# Mutations at the interface between a nanobody and a bacterial aldoketomutase

Target, a bacterial aldoketomutase: MRIAHTMLRVKSMDESLDFYTNKLGLELRSHKELPGAEADLAFIRDPKSGHEIELTYNHDGRDYDLGDAFGHIAFYVESVDETFEEWRAKGVSFSLEPKTMKNGTRIAFAVDPTGYKIELIEAPEQA

Starting nanobody (VHH): QVQLQESGGGLVQAGGSLRLSCAASGRTFSRYVIGWFRQAPGKEREFVAAVFWFVGITYYADSVKGRFTISRDNAKNTVFLQMNSLKPEDTAVYYCAGNVDFDVDTGSVYPKYWGKGTQVTVSS

Structure prediction before any mutation:
């Protein structure tokens, strides 16, 4: 078996699609409106791994309480500092600017349009 | 409840260029894919190009990549197809079409809304 996707409920499909595709650079694979027009689904694909994030937008205008049980989705990046500057220039909000942890790992945390935390973890390719 | 109206068709010589327009009307276009299909005499309707309205992501049939460009103008609710380096085999009725549903991997698009079509004729 393998993981097919992680689903996130979103406050705005337009803002979330812009965030995950135009700003983060993930691939929009599919979009569909469920029967009865109750919700839209979009599947965002990481082109390197093939893993997907499902974005679900309910049309009823509801708000979401994210709670404290779910933490974040994480991405490896070659340079956290360069990614931070690039994403900040595109208007991405950060809850933690680049920081080096005790174990030497460089990280940062972005925040998506719904409030989900996105962790960046530095993992440069070997020379 | 989406209405689509094509314009810009006509006769053009091989190697020439033509720009098609599709005016879209109705509510809530931000989540629509809008694009172009074409049908030559005696053939089935085939996909040409599409744009995902809100982020501007585009898709093209292999037969038109590098020659055709799809774009949109949000202020005018209009989608454009710029057709360059036209060939006689591009001769067809071009239809504007739209839906909220798509999957880039299946190669099948099921438009829900269709325009009336505009004739493009490419002569030698």
């Amino acid at each position: 078996m393998r993981i097919a996707h992680t689903m996130l409920r979103v406050k705005s499909m337009d803002e979330s699609l812009d965030f995950y595709t135009n700003k983060l650079g993930l691939e929009l694979r599919s979009h569909k409106e469920l029967p009865g027009a109750e919700a839209d689904l979009a599947f965002i694909r990481d082109p390197k791994s093939g893993h997907e994030i499902e974005l679900t937008y309910n049309h009823d205008g509801r708000d979401y309480d994210l709670g404290d049980a779910f933490g974040h989705i994480a991405f490896y990046v070659e340079s956290v500092d360069e990614t931070f500057e690039e994403w900040r220039a595109k208007g991405v909000s950060f809850s933690l600017e680049p920081k080096t942890m005790k174990n030497g790992t460089r990280i940062a945390f972005a925040v998506d349009p719904t409030g989900y935390k996105i962790e960046l973890i530095e993992a440069p390719e070997q020379a | 409840q989406v209405q689509l109206q094509e314009s810009g068709g006509g006769l053009v010589q091989a190697g020439g260029s033509l720009r098609l327009s599709c005016a879209a009307s109705g509510r809530t276009f931000s989540r629509y894919v809008i694009g172009w299909f074409r049908q030559a005499p005696g053939k089935e309707r085939e996909f040409v190009a599409a744009v995902f309205w809100f982020v501007g992501i585009t898709y093209y049939a292999d037969s038109v990549k590098g020659r055709f460009t799809i774009s949109r103008d949000n202020a005018k609710n209009t989608v454009f197809l710029q057709m360059n380096s036209l060939k006689p085999e591009d001769t067809a009725v071009y239809y504007c079409a739209g839906n909220v549903d798509f999957d880039v991997d299946t190669g099948s698009v099921y438009p829900k809304y269709w325009g009336k079509g505009t004739q493009v004729t490419v002569s030698s």

The site spans target strand residues L28 to E33, with D40, R45 and loop residue H59 nearby, and a helical stretch from M13 to N22. The binder's CDR3 runs along the strand, CDR2 faces the helix and L28, and CDR1 lies by D40 and H59. Numbering is sequential along each chain and follows no antibody scheme.

All structures and outcomes are computed, and none is measured in a laboratory. Each mutant is built on, and compared with, the best design so far, called the template.

## D101N and V104T

The prediction for D101N with V104T is a possible gain in affinity. In CDR3, N101 keeps the aspartate's packing against target K32 and its hydrogen bond to the E33 backbone. T104 retains backbone pairing with target R29 and trades valine's packing for another hydrogen bond to that backbone. This bond may help, as may removing a negative charge near target E33. Both mutations are carried forward.

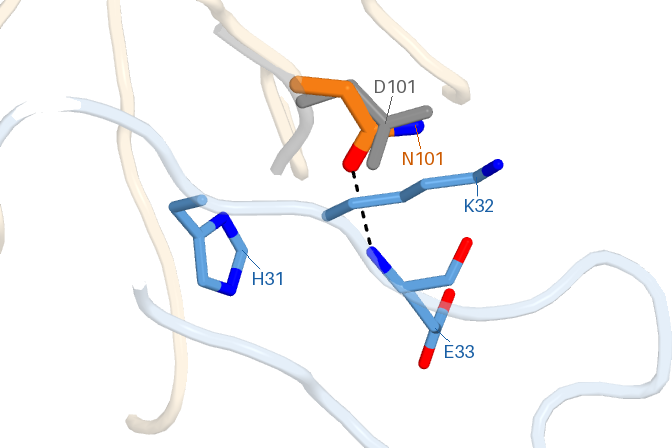
D101N, with the old side chain gray, the new one orange, and target H31, K32 and E33 blue. Here and below, any dashes link polar atoms that lie close in one sampled model; the text goes by what most predictions agree on, which may be fewer bonds.

## Y32K and F52L

Y32K and F52L together are expected to make the binder superior to the template. In CDR1, Y32 lies against target H31 and D40 and hydrogen-bonds to D40 and H59, whereas the lysine forms salt bridges with E33 and D40. In CDR2, L52 keeps the phenylalanine's contact with target L28 but loses L17 and H31. A positive charge plausibly suits the acidic patch, though its effect is not isolated. This mutant becomes the template.

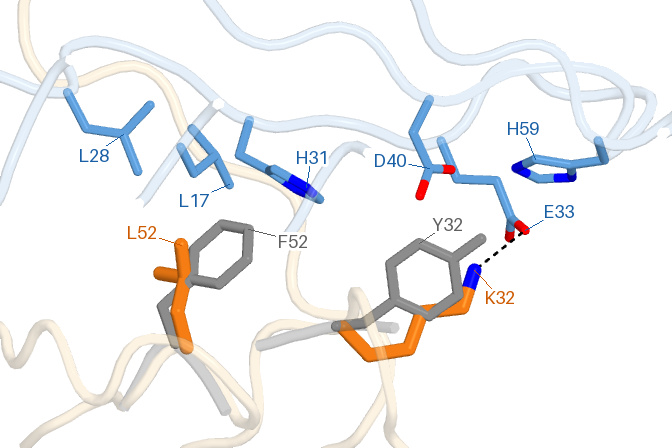
Y32K and F52L with target L17, L28, H31, E33, D40 and H59.

## R27K and I57V

With R27K and I57V, the modelled complex appears less stable than the template's. CDR1 position 27 makes no lasting target contact with either side chain. In CDR2, I57 rests on target T21, a contact lost with the shorter valine and the likelier cause of the decline. The template is unchanged.

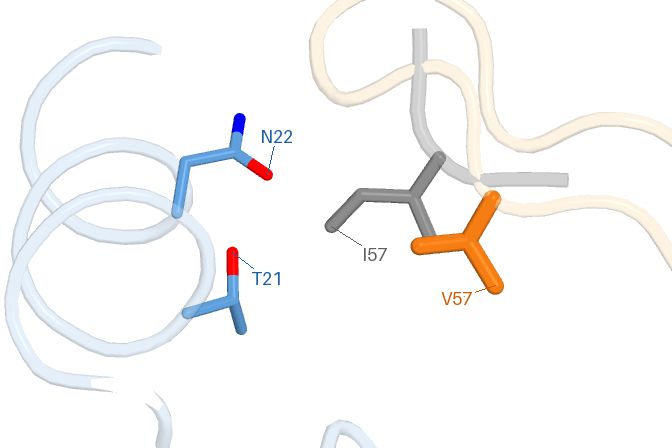
I57V beside target T21 and N22.

## Y110T and P111A

The Y110T and P111A mutant is predicted to bind more tightly than the template. Neither CDR3 position steadily touches the target, before or after. Elsewhere, binder I57 gains packing against target L28, while Y59 loses its hydrogen bond to the L28 backbone and F102 its packing against target R29. These contacts do not explain the gain, which might reflect altered loop flexibility. Both mutations are kept.

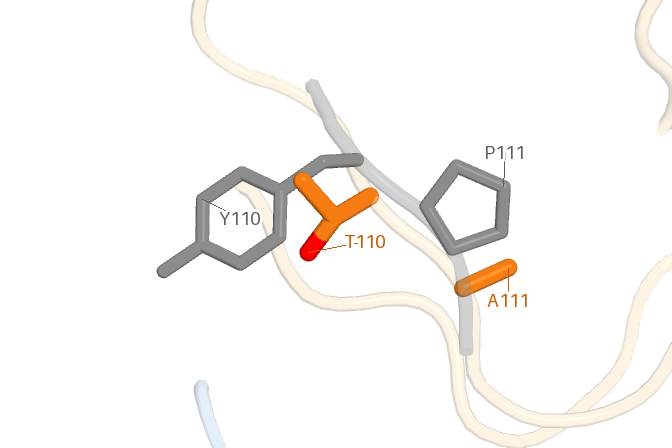
Y110T and P111A, with no target residue near enough to draw.

## F54R and T104Y

For F54R with T104Y, the prediction flags a large loss of affinity. In the template, CDR2 residue F54 lies against target D14, and T104 hydrogen-bonds to the target R29 backbone. The mutant cannot be placed reliably on the target, so its contacts are unknown. Losing the ring by the helix or adding bulk by the strand could be responsible. Neither mutation is kept.

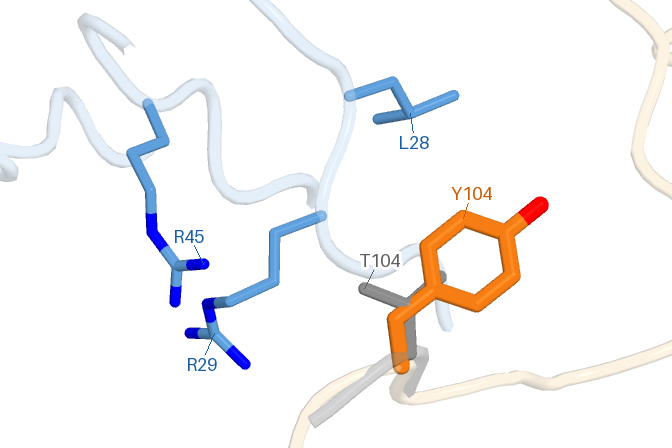
T104Y with target L28, R29 and R45.

## N101G and D103E

N101G and D103E give a binder computed to be inferior to the template. G101 only grazes target H31 and K32, giving up the asparagine's packing and its hydrogen bond to the E33 backbone. E103 preserves the salt bridge to target R29 but packs against that residue instead of S30, and binder D105 loses its own bridge to R29. Glycine may loosen CDR3, or the longer acid may fit less well. The template stands.

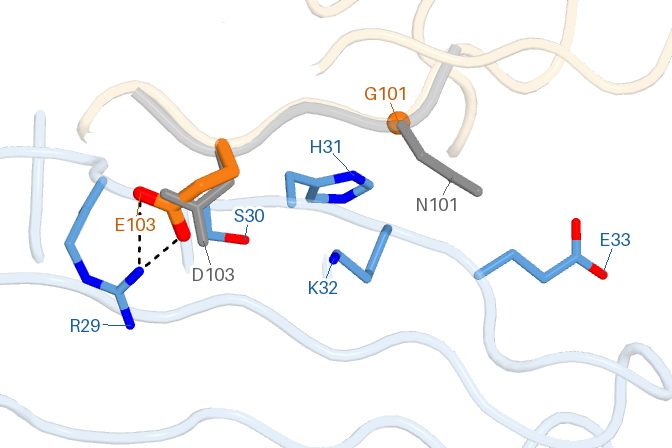
N101G and D103E along target R29 to E33.

## I57L and F102I

Carrying I57L and F102I, the complex is predicted to be less stable than the template's. L57 touches target T21 and L28 just as isoleucine does, and binder Y59 gains contacts with L28. In CDR3, I102 keeps the backbone hydrogen bonds to target S30 and H31 but loses the ring's packing across L28, S30 and H31, which is the more probable cause. The pair is dropped.

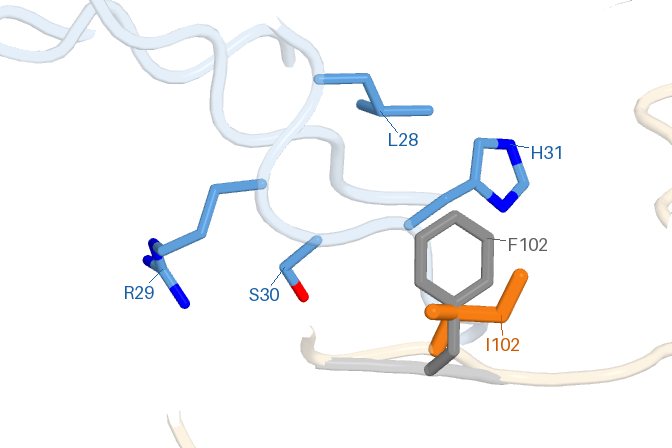
F102I against target L28, R29, S30 and H31.

## F54Y and N101I

The F54Y and N101I mutant is expected to bind far more loosely than the template. No dependable model of the complex emerges to show what becomes of F54's contact with target D14, or N101's with target K32 and E33. The added hydroxyl may be poorly accommodated at the helix, or the branched, nonpolar isoleucine may not suit the polar strand. Neither is carried forward.

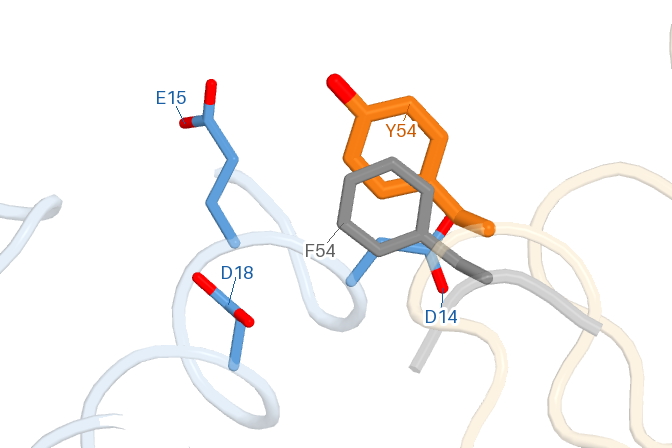
F54Y near target D14, E15 and D18.

## L52M and D105W

L52M with D105W is computed as a possible loss of affinity. M52 extends beyond leucine's contact with target L28 to reach L17 and H31, as the original phenylalanine does. In CDR3, W105 still lies against target R29 but forfeits the aspartate's salt bridges to R29 and R45. Those bridges seem to outweigh both the extra packing and the removal of a like charge near target E52. The template is retained.

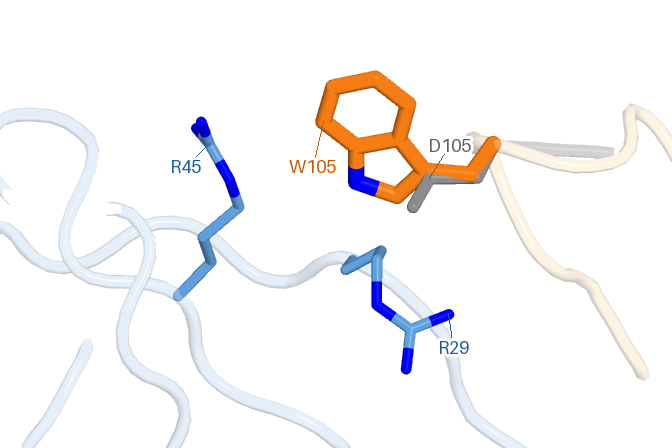
D105W with target R29 and R45.

## F54I and V55D

In predicted binding, F54I and V55D leave the binder far inferior to the template. There, F54 meets target D14, while V55 covers L17 and D18 and hydrogen-bonds through its backbone to N22. The mutant's placement is too uncertain to assign contacts. An aspartate would plausibly be unwelcome beside nonpolar L17 and acidic D18, though losing the ring may also matter. Both mutations are discarded.

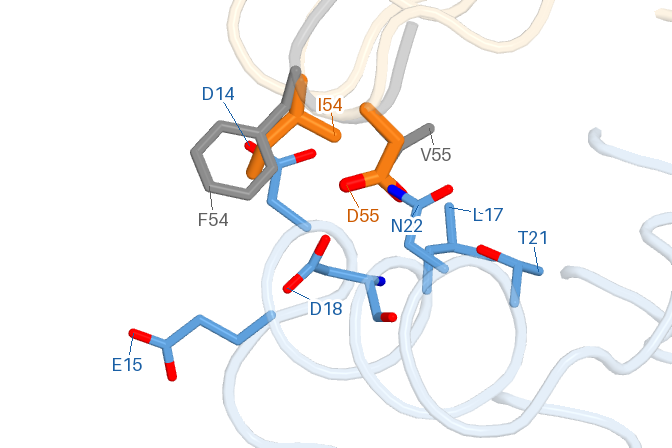
F54I and V55D laid onto the template's pose, with target D14, L17, D18, T21 and N22.

## F29S and K32R

With F29S and K32R in CDR1, the modelled complex appears more stable than the template's. In the template neither F29 nor the binder's K32 holds a steady target contact, despite the lysine's earlier salt bridges. S29 now hydrogen-bonds to target D40 and H59. R32 bridges target D14 and D40 and packs against M13 and H31, suggesting that arginine's reach and broad charged group let it link helix and strand. Binder F54, Y59 and F102 also gain contacts. This mutant becomes the template.

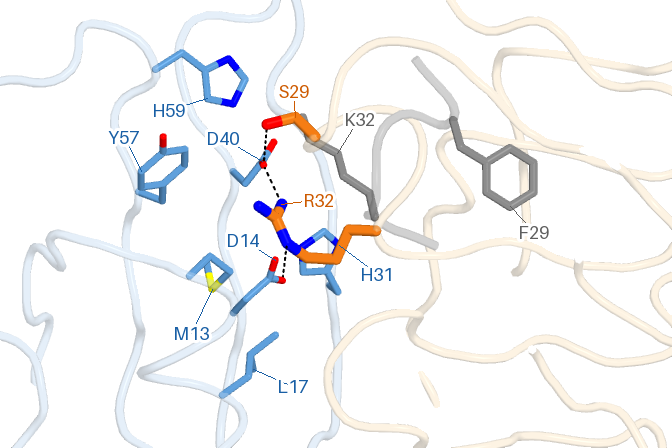
F29S and K32R with target M13, D14, H31, D40 and H59.

## V55S and D103Y

The V55S and D103Y mutant is predicted to be a much looser binder than the template. It has no trustworthy bound arrangement, so only the old contacts offer clues. Serine has less nonpolar surface than valine to lay against target L17 and D18, and tyrosine cannot replace D103's salt bridge to target R29. The pair is set aside.

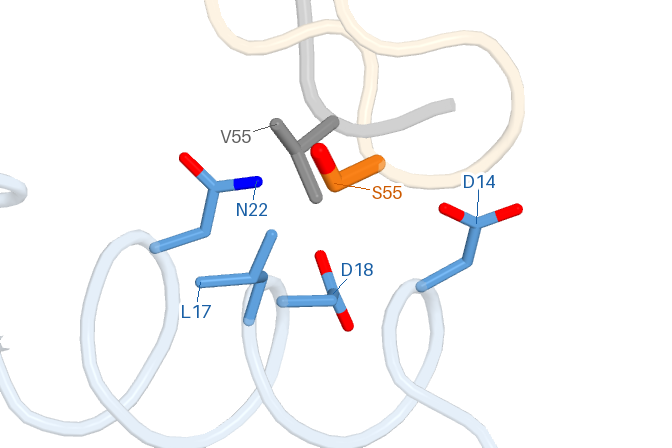
V55S near target D14, L17, D18 and N22.

## F102Y and D103A

The prediction for F102Y with D103A points to a possible drop in affinity. Y102 keeps only the backbone pairing with target H31, losing the packing along L28 to H31. A103 has no salt bridge and scarcely reaches target R29 and S30, and binder D105 loses its bridge to R45. Either an ill-fitting hydroxyl or the missing charge could weaken the hold on the strand. The template stays.

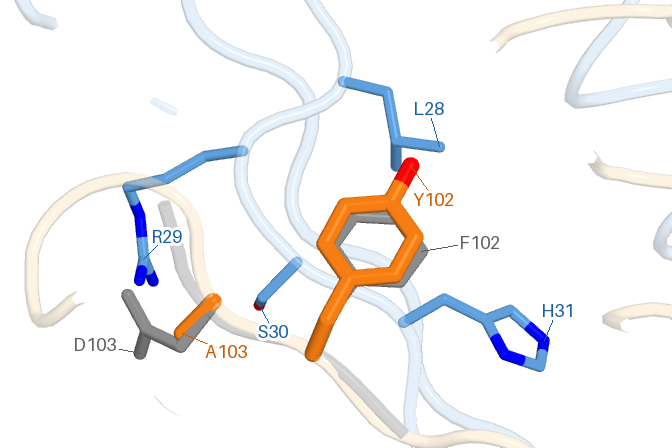
F102Y and D103A along target L28 to H31.

## F54S and D103K

F54S and D103K are expected to make binding far poorer than the template's. S54 still touches target D14 and adds a hydrogen bond to it, but loses D18. K103 keeps the contact with target S30 yet replaces the salt bridge with a positive charge near R29, and binder D105 no longer bridges to R45. Charge reversal and reduced helix coverage are both plausible causes. Neither mutation is adopted.

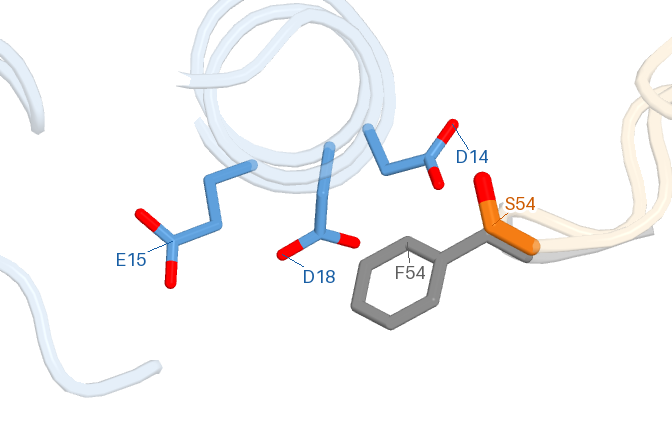
F54S beside target D14, E15 and D18.

## R32F and I57L

Carrying R32F and I57L, the computed complex appears far less stable than the template's. F32 packs against target M13, D14, L17 and H31 but cannot form arginine's salt bridges to D14 and D40. L57 again preserves the contacts with target T21 and L28, so the lost bridges are the likelier explanation, although leucine may contribute. The template is unchanged.

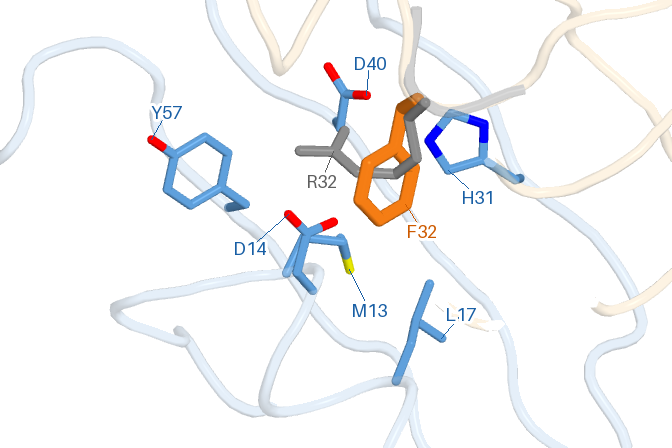
R32F among target M13, D14, L17, H31 and D40.

## The resulting design and what the target wants

The best design carries F29S, Y32R (by way of lysine), F52L, D101N, V104T, Y110T and P111A. It is predicted to bind far better than the starting nanobody, with a confidently modelled interface.

Final sequence: QVQLQESGGGLVQAGGSLRLSCAASGRTSSRRVIGWFRQAPGKEREFVAAVLWFVGITYYADSVKGRFTISRDNAKNTVFLQMNSLKPEDTAVYYCAGNVNFDTDTGSVTAKYWGKGTQVTVSS

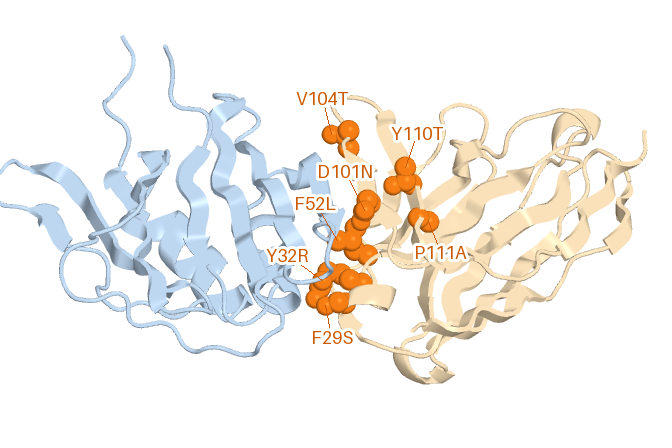
The whole final complex, with the target pale blue, the binder pale orange and side chains that differ from the start as orange spheres.

Because the mutations come in pairs, preferences at single positions are inferences. Along the target strand, the predictions favor a CDR3 that pairs backbone to backbone with R29 and H31. They favor phenylalanine at binder position 102, small polar side chains at 101 and 104 to hydrogen-bond to the target backbone, and aspartates at 103 and 105 to meet the basic patch of target R29 and R45.

Toward the helix and target L28, the predictions favor a nonpolar CDR2 face of L52, F54, V55 and I57. Every mutant replacing F54 or V55 fares far worse. In CDR1, they favor serine at 29, by target D40 and H59, and arginine at 32, between target D14 and D40.

The predictions argue against trading salt bridges for aromatic bulk, lengthening, neutralizing or reversing the acid at binder position 103, and placing polar residues at 55. Even conservative changes, such as tyrosine at 54 or 102 and leucine or valine at 57, appear only in mutants predicted to bind less well.